Designing a minibinder against a phage GP46 family protein

How does a small helical protein grip a surface that is greasy in some places and charged in others? This site on a bacterial phage GP46 family protein spreads across helices, loops and strands, mixing tryptophans and a methionine with arginines and backbone groups. A binder that displaces water there has to offer each a suitable partner.

Target sequence: MDAGIDPTTGDLTGQRINTLANAVYIRLMTPLGTWWKDPTLGSRLHELRREKDRPRVGILAKQYAEQALQPLLDDDRAKAITVTVEQPHNGWLFLHIEIMDATGNPQVFRQPVRVI

Starting binder, 65 residues: QDEFFRELFDSPEDLEQLRRQLFRILEEEAEDREGDSEEDFRELVRQLRELFRQGEEYFRRNAGQ

Modelled complex:
Amino acid sequence: MDAGIDPTTGDLTGQRINTLANAVYIRLMTPLGTWWKDPTLGSRLHELRREKDRPRVGILAKQYAEQALQPLLDDDRAKAITVTVEQPHNGWLFLHIEIMDATGNPQVFRQPVRVI
Amino acid sequence: QDEFFRELFDSPEDLEQLRRQLFRILEEEAEDREGDSEEDFRELVRQLRELFRQGEEYFRRNAGQ
Repeated sequence: MDAGIDPTTGDLTGQRINTLANAVYIRLMTPLGTWWKDPTLGSRLHELRREKDRPRVGILAKQYAEQALQPLLDDDRAKAITVTVEQPHNGWLFLHIEIMDATGNPQVFRQPVRVI
Repeated sequence: QDEFFRELFDSPEDLEQLRRQLFRILEEEAEDREGDSEEDFRELVRQLRELFRQGEEYFRRNAGQ
């Protein structure tokens, strides 16, 4: 398997994003504090664009992703979340997110993040 | 599914507002950086498009008034 995104791997089929996937992507993509109905929705990942692709940006990206996804653990929509970071490209980094969902099944997500 | 959309959006306008916000962010992030991350970025765009397609269908099913 390519280390990158496989269109068919996200939810085993790739053609339909389930509720967990929708929650993950929305929480990672929405700037924290900007959604009126739930100001705690979102992440600080957008702030990394100003950090100039330094090694510590990967540490921050992991931290911000974990913070953004914490409500999934708090609400029992996920049992465990593991975030790892790849910085293989100039100006981009990638979050690999493995989530053990509420039924004990692993689901994997990949989020590109711009860092220049 | 329906519960996810019901919790985040009160109306189709809320859905559209978030769609505009997120795709504006995606466009800004892609503006001057391309090539070496284009495939991963395209996949993210596809996934978000699918999310909002599901949201539109949710409101269509539940707004048949």

The structures and binding effects described here all come from computation, with no laboratory measurement behind them. Each candidate mutates the binder and is compared with the running best, initially the starting design.

1. Problem: Binder Glu29, in helix 2, rests against target Arg114. What does E29M do? Solution: It comes out far ahead in the prediction and becomes the running best. The new methionine lies against target Trp92 and makes a backbone hydrogen bond with Arg114. A flexible nonpolar chain probably suits the tryptophan's broad ring.

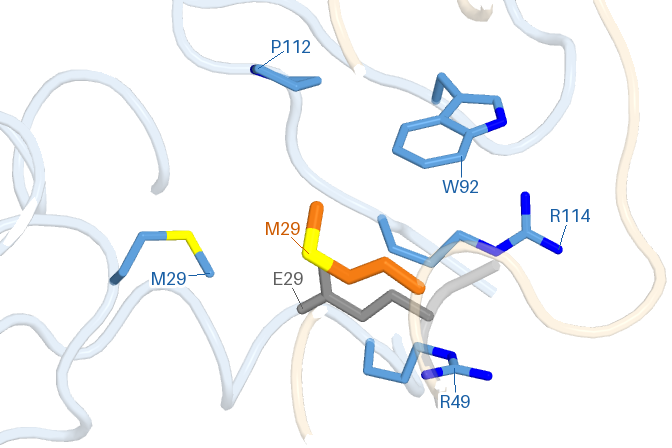
E29M near target Trp92 and Arg114, with the old side chain gray, the new one orange and target residues blue. Each close-up shows one of several predicted models, with close polar atoms joined by dashes; the text counts only contacts that most of the models share.

2. Problem: Binder Ile25, in helix 2, touches target Met29 and Pro31. How does I25N fare? Solution: The prediction puts it far behind, so isoleucine stays. Asparagine hardly reaches either residue, suggesting that in this setting it gives up nonpolar contact and gets nothing back.

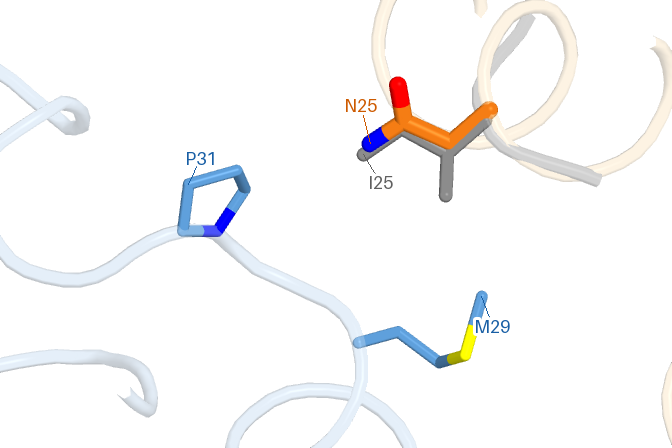
I25N beside target Met29 and Pro31.

3. Problem: In binder helix 1, Phe4 covers target Asn22, Ala23 and Ile26, while Phe5 grazes Asn22. What follows from F4L/F5N? Solution: The pair comes out far behind in the prediction and is dropped. The binder can no longer be placed reliably on the target. Losing the rings may weaken the interface or the binder's fold, but neither mutation can be blamed alone.

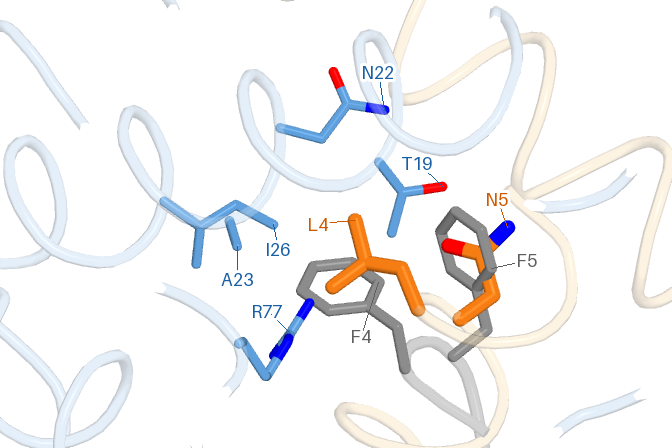
F4L/F5N with target Thr19, Asn22, Ala23 and Ile26.

4. Problem: Binder Gln21, in helix 2, hydrogen-bonds to target Thr34, and binder loop residue Asp36 skims target Asn90. What does Q21I/D36L change? Solution: This candidate comes out ahead in the prediction, and both mutations carry forward. Ile21 meets target Thr34 and Trp35, while Leu36 settles against target Trp92, Phe94 and Pro112. Covering more nonpolar surface is the likely benefit, though each mutation's share is unknown.

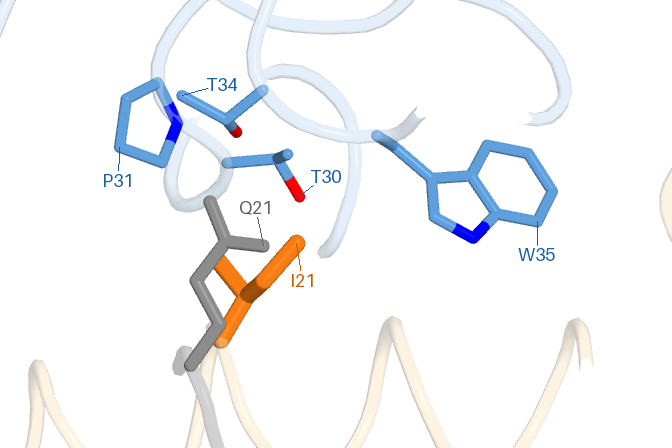
Q21I beside target Thr34 and Trp35.

5. Problem: Binder Gln17, in helix 2, lies against target Trp35 and Trp36 and hydrogen-bonds to the latter. What about Q17Y? Solution: It falls behind in the prediction and is set aside. Tyrosine touches both rings and bonds to the backbone of target Thr34 instead, while binder Ile21 loses contact with Trp35. The larger side chain may disturb its neighbor's fit.

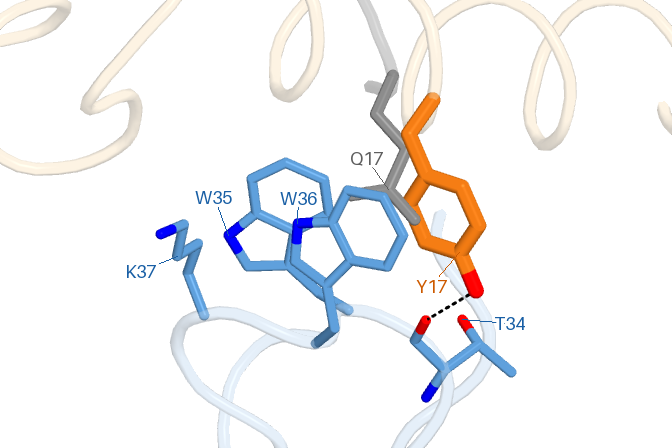
Q17Y among target Thr34, Trp35 and Trp36.

6. Problem: Binder Ile25 still touches target Met29 and Pro31. How does I25N fare with Ile21 and Leu36 in the binder? Solution: This time it comes out ahead in the prediction and joins the running best. Asn25 now contacts target Met29 and hydrogen-bonds to its backbone. The intervening mutations may seat the helix so that the amide can reach a partner, repaying the cost of leaving water.

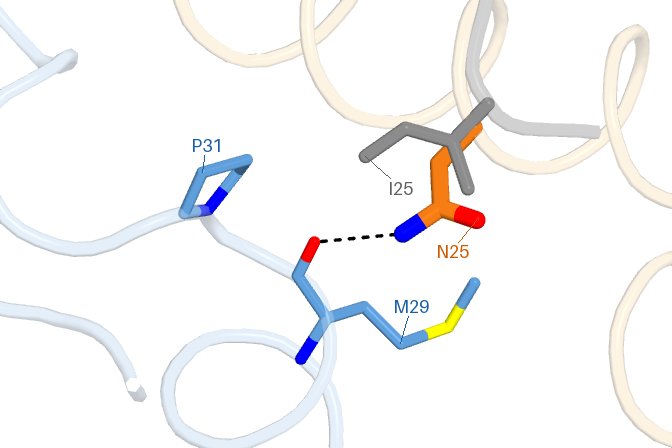
I25N with target Met29 and Pro31.

7. Problem: Binder loop residue Asp32 makes a backbone hydrogen bond with target Arg114. What does the longer acid of D32E do? Solution: The prediction is about level, and Asp32 stays. Glutamate lies along Arg114 and forms a salt bridge, which perhaps only offsets the hydrogen bond it replaces.

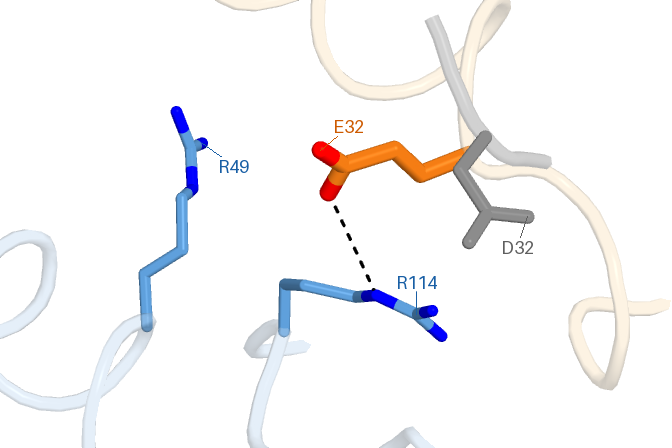
D32E near target Arg49 and Arg114.

8. Problem: Binder Phe5, in helix 1, brushes target Asn22, and binder loop residue Arg33 only grazes target Trp92 and Arg114. What happens with F5L/R33V? Solution: It lands far behind in the prediction and is discarded. No dependable bound arrangement emerges. Both candidates that replace Phe5 end this way, hinting at a structural role, but each carries a second mutation.

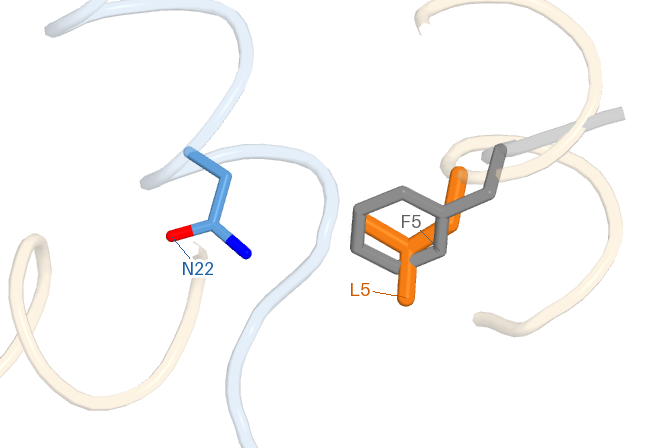
F5L beside target Asn22.

9. Problem: Binder Leu8, in helix 1, touches target Trp35 and makes a backbone hydrogen bond with target Lys37. Does L8I matter? Solution: The two finish roughly even in the prediction, so leucine remains. Isoleucine keeps both interactions, suggesting that either branching pattern fits.

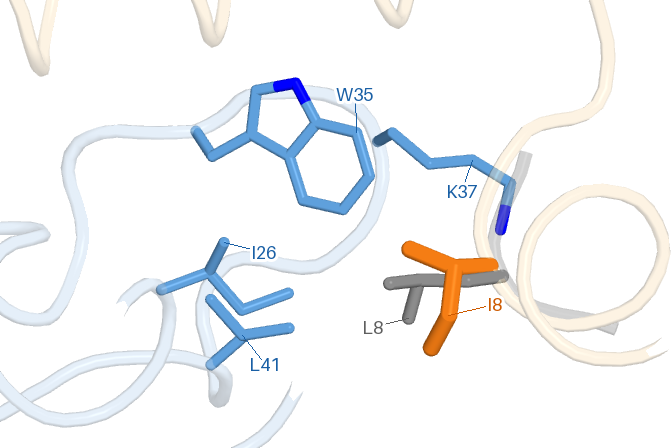
L8I near target Trp35, Lys37 and Leu41.

10. Problem: Binder Gln17 contacts target Trp35 and Trp36, and binder Asn25 bonds to the backbone of target Met29. Where does Q17M/N25F land? Solution: It comes out far behind in the prediction and is not kept. Met17 retains only Trp35, and Phe25 rests on target Pro31. Both positions lose their hydrogen bonds, and the ring may be too bulky, but these effects cannot be separated.

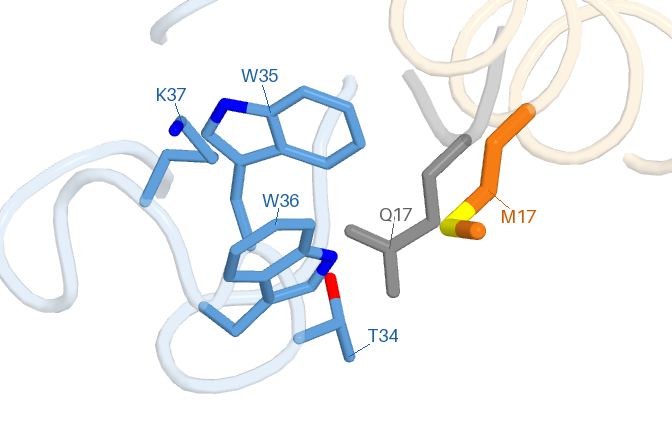
Q17M beside target Trp35 and Trp36.

11. Problem: Binder Asp40, in helix 3, forms a salt bridge with target Arg110. What does D40E bring? Solution: The prediction places it behind, leaving Asp40 in place. Glutamate keeps the bridge and adds contact with target Phe94, so the contacts do not explain the setback.

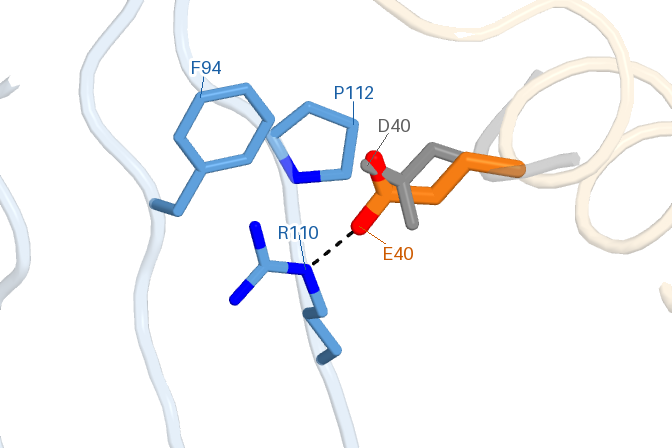
D40E with target Phe94, Arg110 and Pro112.

12. Problem: Binder Leu51, in helix 3, sits against target Asn22 and Ile26. What is the effect of L51E? Solution: This candidate trails far behind in the prediction and is dropped. Glutamate loses Ile26, and binder Gln54 loses its hydrogen bond to Asn22. A charged group is probably a poor match for the target's nonpolar isoleucine.

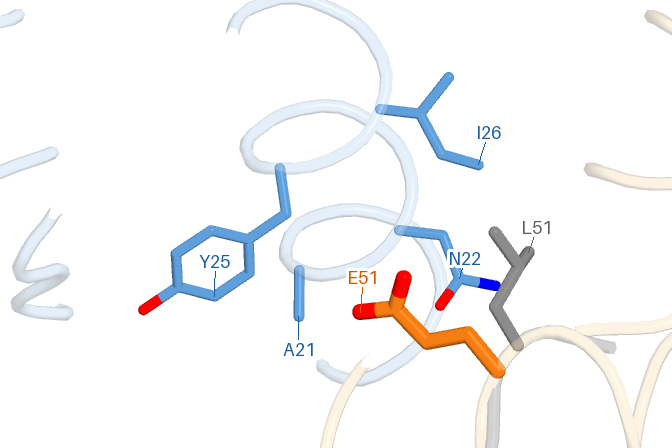
L51E near target Asn22, Tyr25 and Ile26.

13. Problem: Gln1, at the binder's tip, scarcely meets target Gln15, while binder Leu22, in helix 2, touches target Met29 and Thr30. How does Q1S/L22V compare? Solution: It moves ahead in the prediction and becomes the running best. Ser1 makes a backbone hydrogen bond with target Thr19, Val22 keeps leucine's partners, and binder Glu34 gains a backbone hydrogen bond with target Arg114. Either smaller side chain might let the binder settle more favorably.

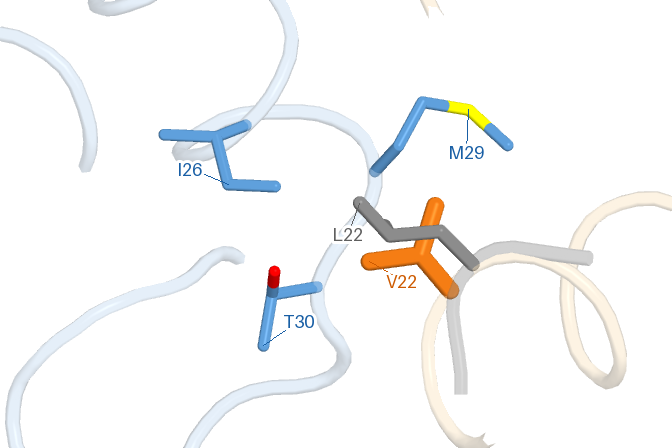
L22V beside target Ile26, Met29 and Thr30.

14. Problem: Binder Ser1 bonds to target Thr19, and binder loop residue Phe9 leans on target Trp35. What comes of S1E/F9N? Solution: The prediction leaves it far behind, and neither mutation is kept. Neither new residue holds a stable contact with the target. The lost hydrogen bond, the lost aromatic contact or both could be responsible.

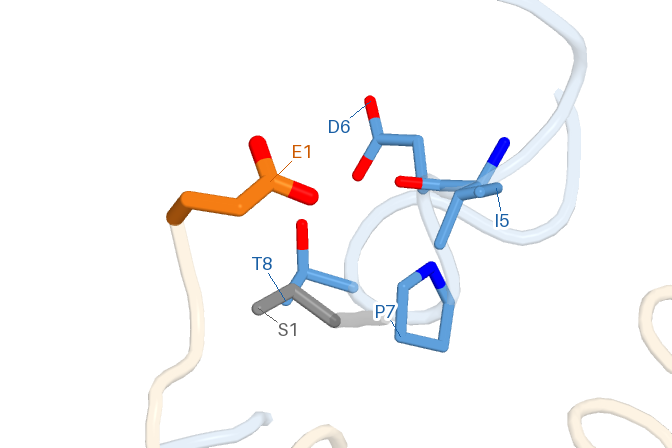
S1E near target Ile5, Asp6, Pro7 and Thr8, with the old binder laid onto the new pose.

15. Problem: Binder Asp40 still pairs with target Arg110. What does D40F do there? Solution: It comes out about even in the prediction, so aspartate stays. Phenylalanine gives up the salt bridge and lies against target Phe94, Arg110 and Pro112. Nonpolar contact apparently can stand in for the charge pair.

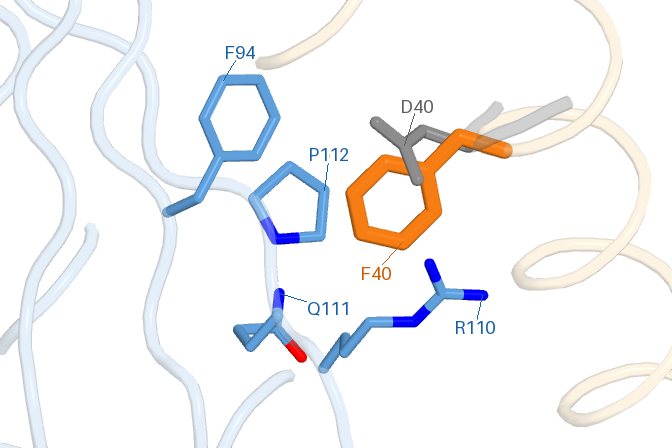
D40F among target Phe94, Arg110 and Pro112.

16. Problem: Binder Leu51 contacts target Asn22 and Ile26. How does L51F fare? Solution: The prediction shows little difference, and leucine is retained. The ring keeps both partners. Taken with L51E, this suggests that nonpolar character matters more here than exact shape.

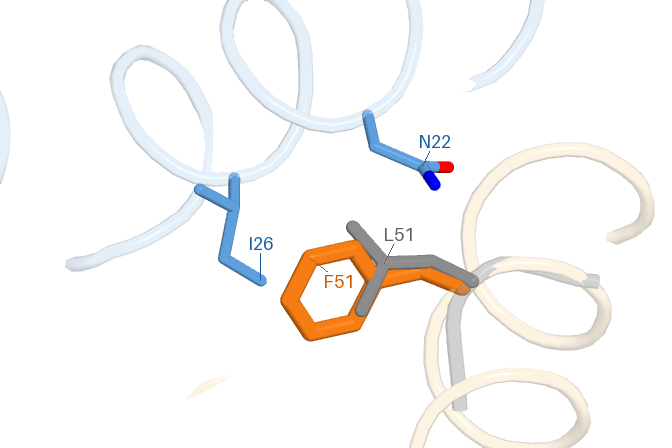
L51F beside target Asn22 and Ile26.

17. Problem: Binder Asn25 bonds to the backbone of target Met29 and touches target Pro31, while binder loop residue Glu34 makes backbone hydrogen bonds with target Trp92 and Arg114. What about N25I/E34M? Solution: The pair comes out behind in the prediction and is set aside. Ile25 touches both partners without the hydrogen bond, and Met34 keeps only the bond to Trp92. This agrees with candidate 6, although either mutation could contribute.

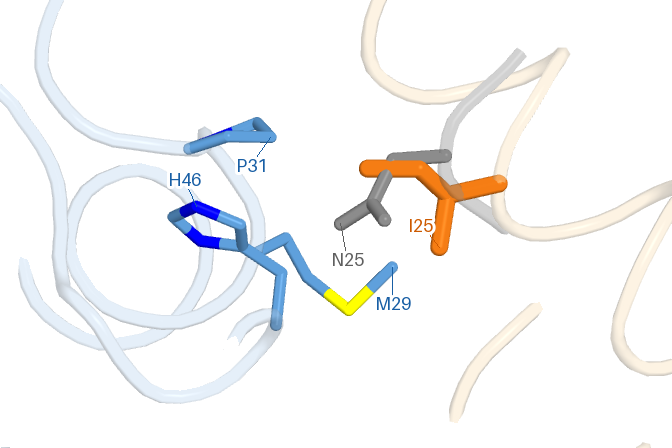
N25I near target Met29, Pro31 and His46.

18. Problem: Binder Gln17 touches target Trp35 and Trp36, hydrogen-bonding to Trp36. What does Q17V change? Solution: It runs about level in the prediction, and glutamine stays. Valine touches only Trp35, while binder Asp10 gains a salt bridge with target Lys37. The glutamine's hydrogen bond therefore seems dispensable, perhaps because other contacts compensate.

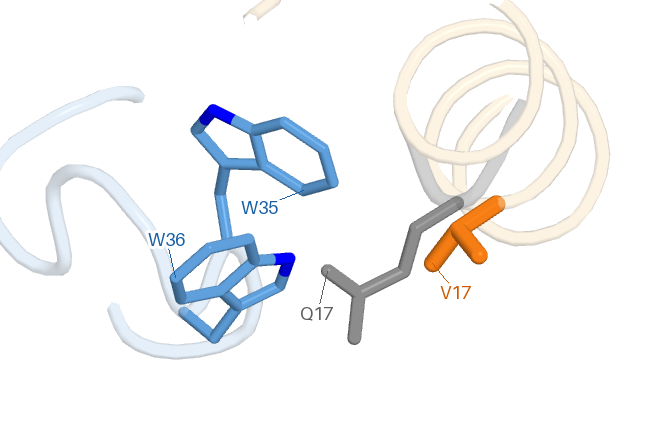
Q17V beside target Trp35 and Trp36.

The overall best is candidate 13, which carries Q1S/Q21I/L22V/I25N/E29M/D36L. It comes out far ahead of the start in the prediction, with a confidently modelled interface.

Final sequence: SDEFFRELFDSPEDLEQLRRIVFRNLEEMAEDREGLSEEDFRELVRQLRELFRQGEEYFRRNAGQ

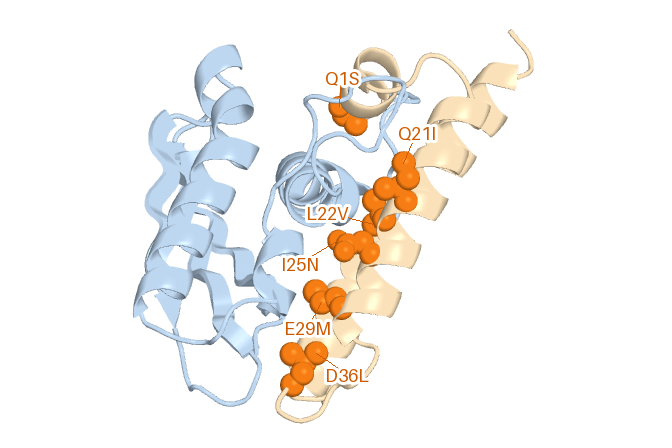
The final complex, with the target pale blue, the binder pale orange and side chains that differ from the start as orange spheres.

What does this target want from a binder? The predictions favor nonpolar side chains around its aromatic patches. The clearest case is methionine at binder position 29, against target Trp92. Binder Leu36 joins that patch and binder Ile21 meets target Trp35, though these two are supported only as a pair. Binder position 51, facing target Ile26, accepts leucine or phenylalanine, and position 8 accepts leucine or isoleucine.

Polar groups are favored more selectively. Asparagine at binder position 25 is preferred only in a setting where it reaches the backbone of target Met29. Binder position 40, beside target Arg110, takes aspartate or phenylalanine better than glutamate, and position 17 takes glutamine or valine better than tyrosine. The predictions argue against an acid at position 51, and for caution in replacing binder Phe4, Phe5 or Phe9, or putting a ring at position 25, although the evidence for those last changes comes only from paired mutations.